# Nanobody substitutions against a MarR-type helix-turn-helix protein

Target, an HTH marR-type domain-containing protein from Pseudomonadota: MHEVSLMVAKIFNREVRDFELTRSQWQVLYLLYTEGPLTQTQIAERLLMAKPPLGKIVDRLEDASWVERMPDASDKRVKRVVLTGRIRPLLPELENVVEQIEEILLDGIPIEERDRLIGQLQRVRANLRQRLFDQG

Starting nanobody: QVQLVESGGGLVQAGGSLRLSCAASGFTDEPPSMYWYRQAPGKEREWVAAIYIFNGIIEYADSVKGRFTISRDNAKNTVYLQMNSLKPEDTAVYYCYVIDVGKYWGQGTQVTVSA

In silico complex, binder last:
Amino acid sequence: MHEVSLMVAKIFNREVRDFELTRSQWQVLYLLYTEGPLTQTQIAERLLMAKPPLGKIVDRLEDASWVERMPDASDKRVKRVVLTGRIRPLLPELENVVEQIEEILLDGIPIEERDRLIGQLQRVRANLRQRLFDQG
Amino acid sequence: QVQLVESGGGLVQAGGSLRLSCAASGFTDEPPSMYWYRQAPGKEREWVAAIYIFNGIIEYADSVKGRFTISRDNAKNTVYLQMNSLKPEDTAVYYCYVIDVGKYWGQGTQVTVSA
């Protein structure tokens, strides 16, 4: 598990080095692309980051017009982070990075076994999230 | 020459329905998201509903959940707001709003809900 995580990170960094975005910036943009818009708290939780460093990343992304902060539907004092149209030229690369990592990880695994594997990994993730967040 | 044109506003009795339309033109590509805002007399403009194009997520303000439905016609680059079970407090000017490379507002359409 730990070695796999390190190897995935290394592949990711290789795929994005030609852009002037840090790994953390890419992770925020990808998360917003797939699951956004999200509050800074939600982004921090999903990326397992402390809120102050994440806030600085979002500030830089907003300063470069990759994202905008907008009022949350439930609480107007809370801001959601949304993608702007500047992301559009990067969409092929965002999708390509995910696809390449998936192809590398799943190479040689039959399609009928992939859904089972993904479901089992989702259960593992859920168990870990419960331990990390339910204790307060 | 980006343009957002709202239509479908009007006068309706409480409990009634209206359907608003926002037609977007002049964008090179589909905008990443489209929003409905409203502004009642003497109040700040407030967010009502959104549709996020990249992932298809739809969100509503708590005050309109279950009564309003946002939908989209990709072929016409048009967003709709179906407003059911209207209340006098829904009386406002309704605005279409788009964030793309720039920020764009429509001119608004008046909705008036009488008791």

Numbering is sequential along each chain and follows no antibody scheme. Structures and binding outcomes throughout were computed, not measured.

The target site included an exposed strand surface around Glu68, Met70 and Arg80, and a neighbouring helical region bearing Tyr33, Ile87, Arg88 and Leu91. The binder's CDR1 and CDR3 loops reached target Met70 and Arg88, while CDR2 lay between target Tyr33 and Arg80. Its framework met the target loop carrying Ala73 and Lys76. All substitutions were made in the binder.

## Trial 1: p.Pro32Asp/p.Ile99Trp

Binder Pro32 in CDR1 rested against target Thr84 and Gly85, and Ile99 in CDR3 against target Glu68, Met70 and Thr84. Replacing both was predicted to be damaging, so the starting design stayed. The variant could not be placed reliably. A charge or a bulky ring may have fitted this surface poorly, but their effects were not separated.

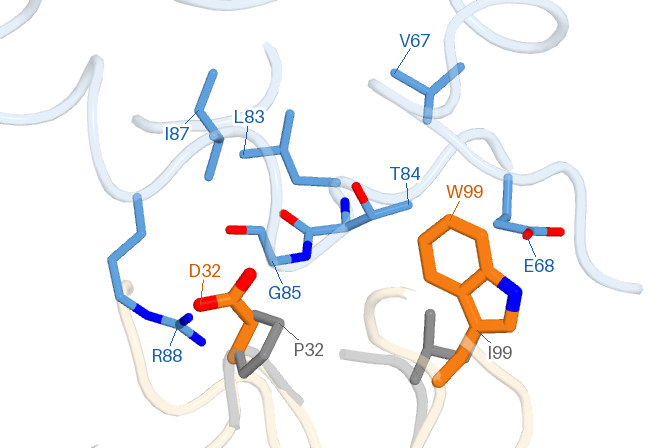
The p.Pro32Asp/p.Ile99Trp variant laid onto the earlier pose, with old side chains gray, new ones orange and target residues, including Glu68, Thr84 and Gly85, blue. Throughout, dashed lines are the polar contacts of just the one model drawn; some don't hold up in repeat predictions, and the text doesn't count them.

## Trial 2: p.Tyr97Lys

In CDR3, Tyr97 lay against target Met70. With lysine there, computed binding went down, and tyrosine was retained. No dependable pose emerged, but a charged amine was plausibly a poor partner for nonpolar methionine.

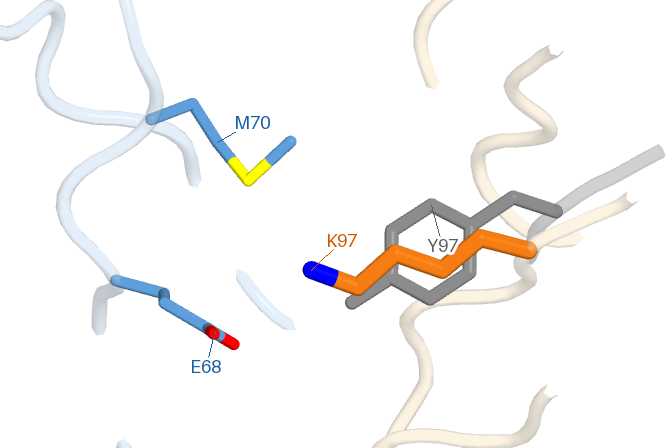
Binder p.Tyr97Lys with target Glu68 and Met70.

## Trial 3: p.Pro31Tyr

Pro31 in CDR1 only grazed target Arg88. Tyrosine was expected to reduce affinity and was not kept. Its placement was uncertain, and so faint an original contact explained little; proline may have helped shape the loop.

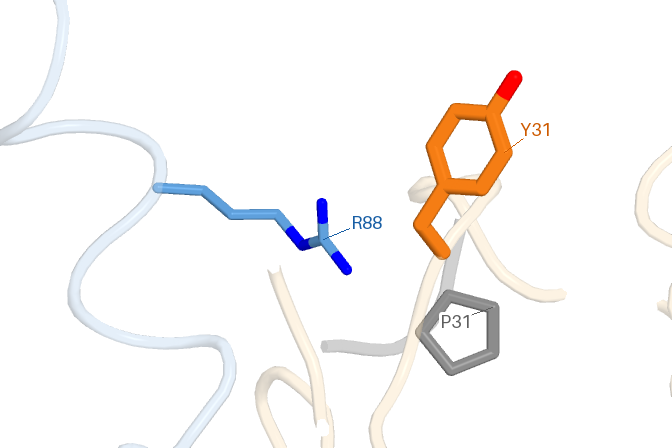
Binder p.Pro31Tyr with target Arg88.

## Trial 4: p.Asn55Ser/p.Tyr97Arg

Asn55 in CDR2 hydrogen-bonded to the backbone of target Gly36, while binder Tyr97 touched target Met70. The variant was predicted to bind more weakly than the start and was dropped. Its contacts could not be assigned. Serine may have been too short to reach the backbone, or a positive charge may again have been unwelcome beside methionine.

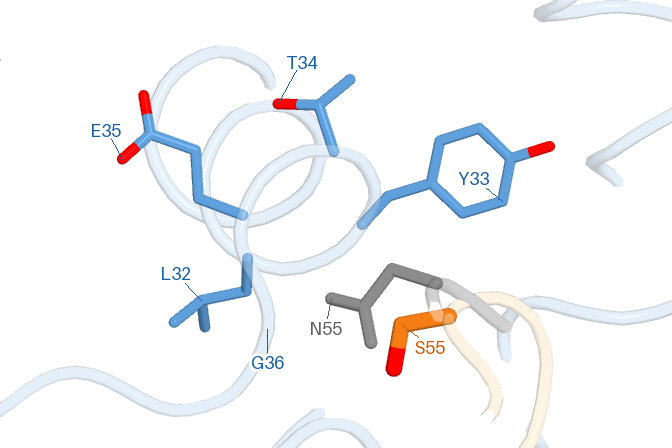
Binder p.Asn55Ser with target Leu32 through Gly36.

## Trial 5: p.Tyr97Leu

Leucine replaced the binder's Tyr97 ring beside target Met70. This was predicted to be advantageous and gave the best design so far. Leu97 only brushed the methionine, but binder Lys103 now leaned on it, giving up a salt bridge to target Glu68, and binder Val101 reached target Arg86. A smaller, uncharged residue may have let CDR3 settle in a way that lysine and arginine did not.

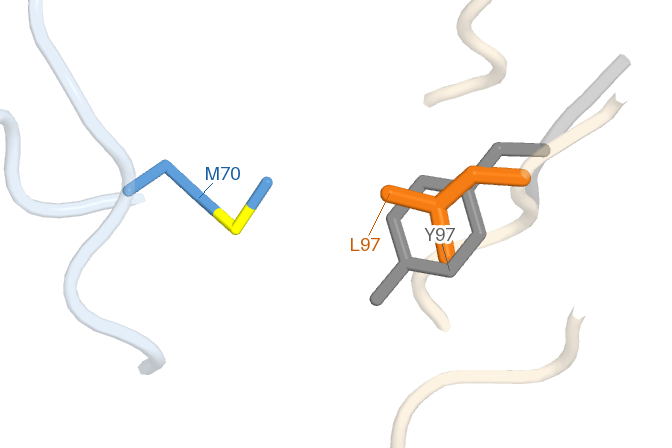
Binder p.Tyr97Leu with target Met70.

## Trial 6: p.Glu59Gln/p.Lys103Asp

Glu59 in CDR2 formed a salt bridge with target Arg80, and Lys103 in CDR3 lay across target Glu68 and Met70. Computed binding went down sharply from the best design so far, and both substitutions were discarded. There was no trustworthy pose. Neutralizing the arginine's partner or placing an acid near target Glu68 could each have been costly.

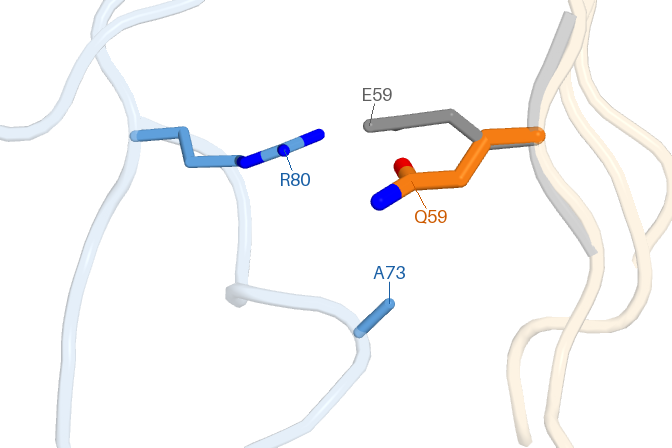
Binder p.Glu59Gln, laid onto the earlier pose, with target Ala73 and Arg80.

## Trial 7: p.Tyr52Thr/p.Val101Ser

Tyr52 in CDR2 sat against target Pro37, and Val101 in CDR3 against target Gly85 and Arg86. The pair was predicted to be very harmful and was not adopted. The binding geometry was unresolved, though both smaller, polar replacements offered less surface for packing.

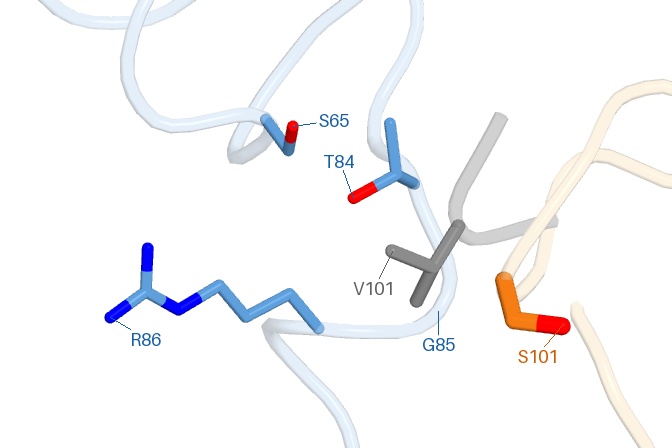
Binder p.Val101Ser with target Ser65, Thr84, Gly85 and Arg86.

## Trial 8: p.Ile99Gln/p.Lys103His

Binder Ile99 contacted target Met70 and Thr84, and binder Lys103 contacted target Glu68 and Met70. The substitutions were predicted to be tolerated without clear gain, leaving the best design so far unchanged. Gln99 merely skimmed the surface, while His103 kept lysine's packing and hydrogen-bonded to target Glu68. Binder Pro32 lost contact with target Thr84. The new bond may have offset looser packing.

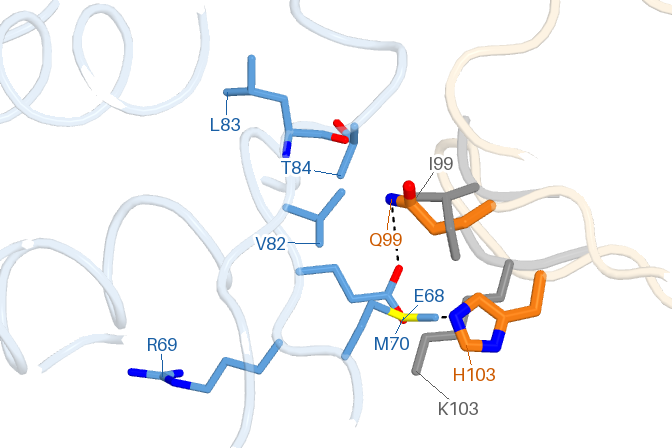
Binder p.Ile99Gln/p.Lys103His with target Glu68, Met70, Val82 and Thr84.

## Trial 9: p.Tyr52Ser

Binder Tyr52, the partner of target Pro37, was changed alone. The serine variant was predicted to bind far more weakly and was set aside. Although it had no reliable pose, the result suggested that a small hydroxyl side chain could not replace an aromatic ring against proline. Losing that ring might also have accounted for trial 7.

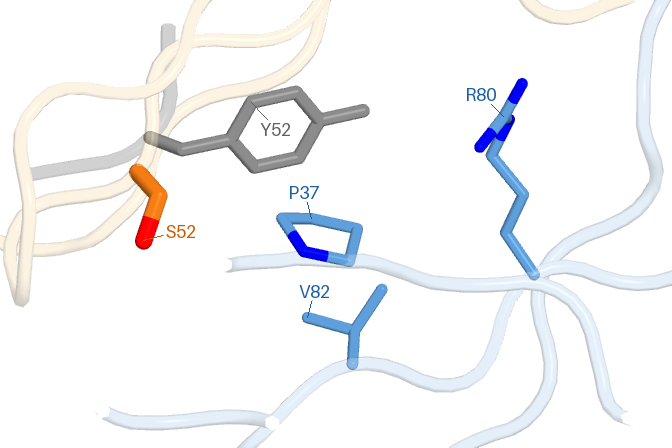
Binder p.Tyr52Ser with target Pro37, Arg80 and Val82.

## Trial 10: p.Glu30Gln/p.Phe54Ile

Glu30 in CDR1 made a backbone hydrogen bond to target Arg88. Phe54 in CDR2 nestled among target Tyr33, Leu83, Ile87, Arg88 and Leu91. Together the substitutions were expected to reduce affinity greatly, and neither was kept. New contacts were indeterminate. Since glutamine preserves the backbone, underfilling the largely hydrophobic pocket seemed the likelier cause, though this was not isolated.

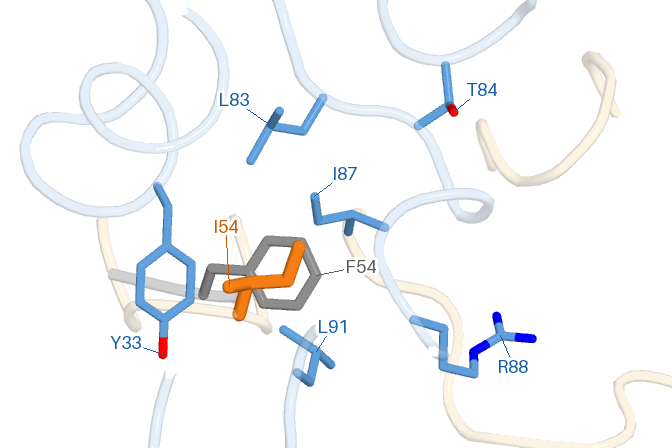
Binder p.Phe54Ile with target Tyr33, Leu83, Ile87 and Leu91.

## Trial 11: p.Pro32Ala

Binder Pro32 touched target Thr84 and Gly85. Alanine was predicted to be helpful and joined Leu97 in the best design so far. It retained only the contact with target Thr84, so contacts did not explain the gain. Releasing proline's backbone constraint without adding charge may have relaxed CDR1.

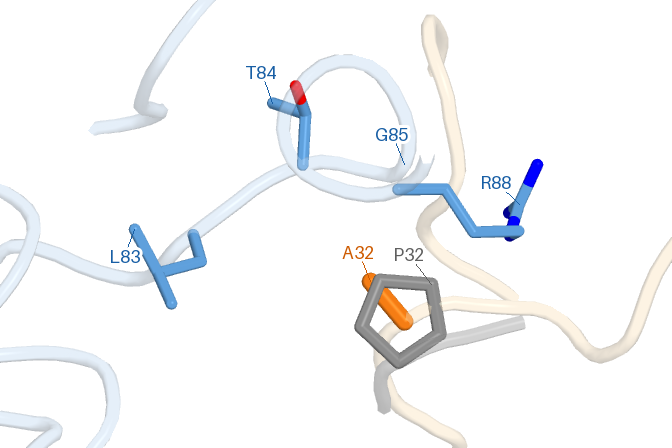
Binder p.Pro32Ala with target Leu83, Thr84, Gly85 and Arg88.

## Trial 12: p.Ser33Ala/p.Ile53Val

Neither Ser33 in CDR1 nor Ile53 in CDR2 touched the target consistently. Computed binding went up, and both substitutions were carried forward. Ala33 lightly brushed target Val82, while Val53 still had no lasting contact. An effect on loop shape was possible, but neither substitution could be credited alone.

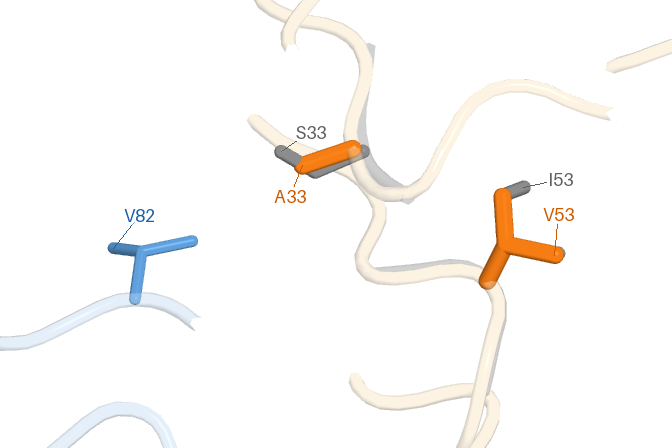
Binder p.Ser33Ala/p.Ile53Val with target Val82.

## Trial 13: p.Tyr35Arg

Tyr35 in CDR1 pressed against target Met70. Arginine was predicted to be severely damaging, so tyrosine stayed. Arg35 still reached the methionine, but binder Lys103 no longer did. Aromatic rings pair well with methionine's sulfur, and a positive charge probably suited this patch poorly despite maintaining contact.

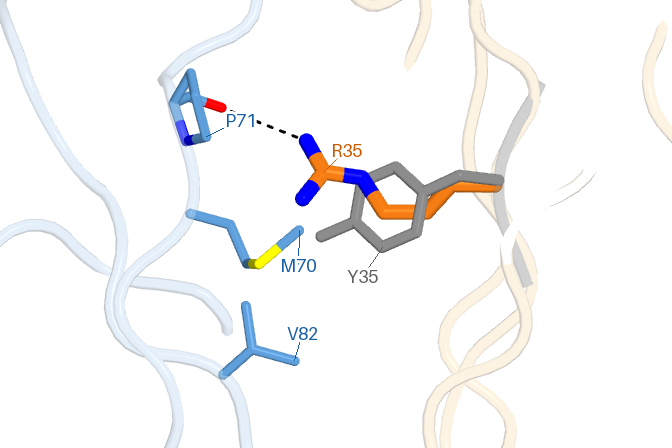
Binder p.Tyr35Arg with target Met70, Pro71 and Val82.

## Trial 14: p.Asn55Gln/p.Ile99Leu

Binder Asn55 bonded to the backbone of target Gly36, and binder Ile99 rested on target Met70 and Thr84. The pair was expected to enhance affinity and entered the best design so far. Gln55 hydrogen-bonded to the backbone of target Leu32 and lay along target Tyr33 and Gly36, while Leu99 met target Glu68 and Val82.

Elsewhere, binder Tyr52 regained a starting hydrogen bond to target Arg80, binder Phe54 traded target Leu83 for Gly85, and binder Lys103 left target Glu68. Glutamine's reach, leucine's different branching or both may have reseated the loops.

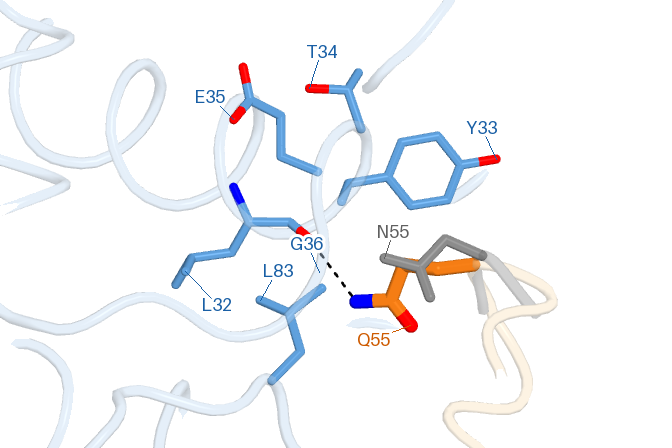
Binder p.Asn55Gln with target Leu32, Tyr33 and Gly36.

## Trial 15: p.Gln55Asn

Binder Gln55, which engaged target Leu32, Tyr33 and Gly36, reverted to asparagine with binder Leu99 still present. The reversion was predicted to be harmful, and glutamine remained. Asn55 bonded to the backbone of target Tyr33 but lacked glutamine's packing. Binder Tyr52 lost its bond to target Arg80, although binder Phe54 recovered target Leu83. This suggested that glutamine's extra methylene mattered, while leaving leucine's own contribution unsettled.

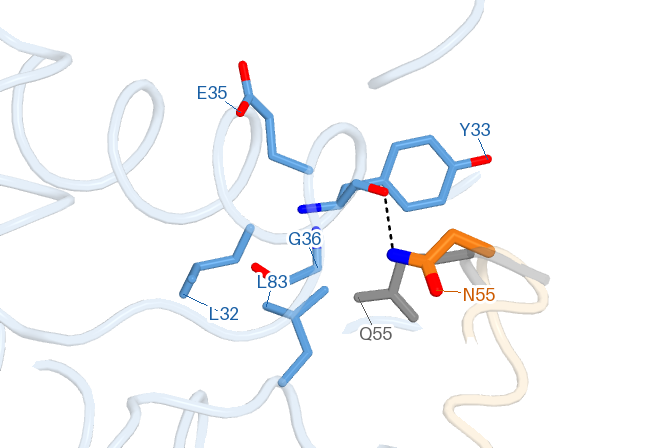
Binder p.Gln55Asn with target Leu32, Tyr33 and Gly36.

## Trial 16: p.Asp29Gln

Asp29 in CDR1 lay against target Arg88 and formed a salt bridge with it. Glutamine was predicted to be harmless but no better, so aspartate stayed. Gln29 kept the packing and hydrogen-bonded to the arginine, suggesting that a neutral polar partner sufficed here.

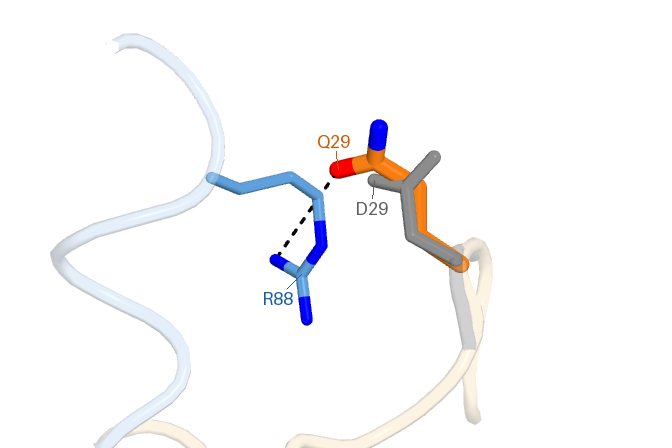
Binder p.Asp29Gln with target Arg88.

## The resulting design

The overall best design came from trial 14: QVQLVESGGGLVQAGGSLRLSCAASGFTDEPAAMYWYRQAPGKEREWVAAIYVFQGIIEYADSVKGRFTISRDNAKNTVYLQMNSLKPEDTAVYYCLVLDVGKYWGQGTQVTVSA

It carried p.Pro32Ala/p.Ser33Ala/p.Ile53Val/p.Asn55Gln/p.Tyr97Leu/p.Ile99Leu and was predicted to bind far more tightly than the start, with moderate confidence in the modelled interface.

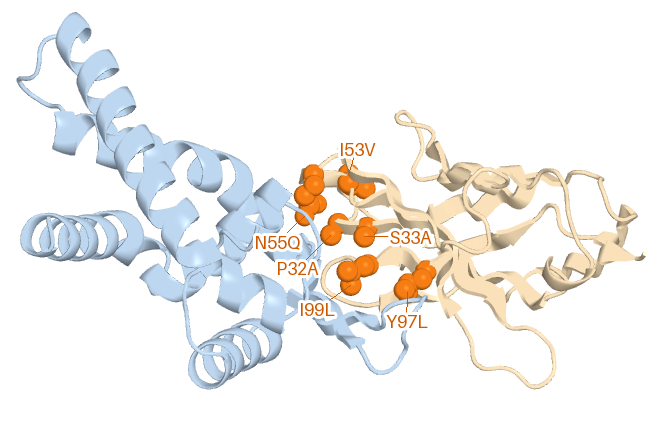
The whole final complex, with the target pale blue, the binder pale orange and side chains differing from the start as orange spheres.

## What this target wants from a binder

The predictions favored aromatic binder residues on the target's nonpolar patches: Tyr35 on target Met70, Tyr52 on target Pro37 and Val82, and probably Phe54 among target Tyr33, Ile87 and Leu91. Binder Glu59 and Asp100 supplied acidic partners for target Arg80 and Arg88, although the former was changed only in a pair and the latter never.

Around these, the predictions preferred modest changes in the binder: alanine at 32, leucine at 97 and a glutamine at 55 long enough to both pack and bond to the target backbone. Binder Ala33, Val53 and Leu99 were supported only in combinations. Neutral polar residues were tolerated at binder position 29, and at 99 and 103 together.

The predictions argued against positive charge at binder positions 35 or 97 beside target Met70, a small side chain at 52, and tyrosine at 31. Paired substitutions also cautioned, less conclusively, against shrinking binder Phe54, neutralizing binder Glu59, adding tryptophan at 99, or placing aspartate at 32 or 103.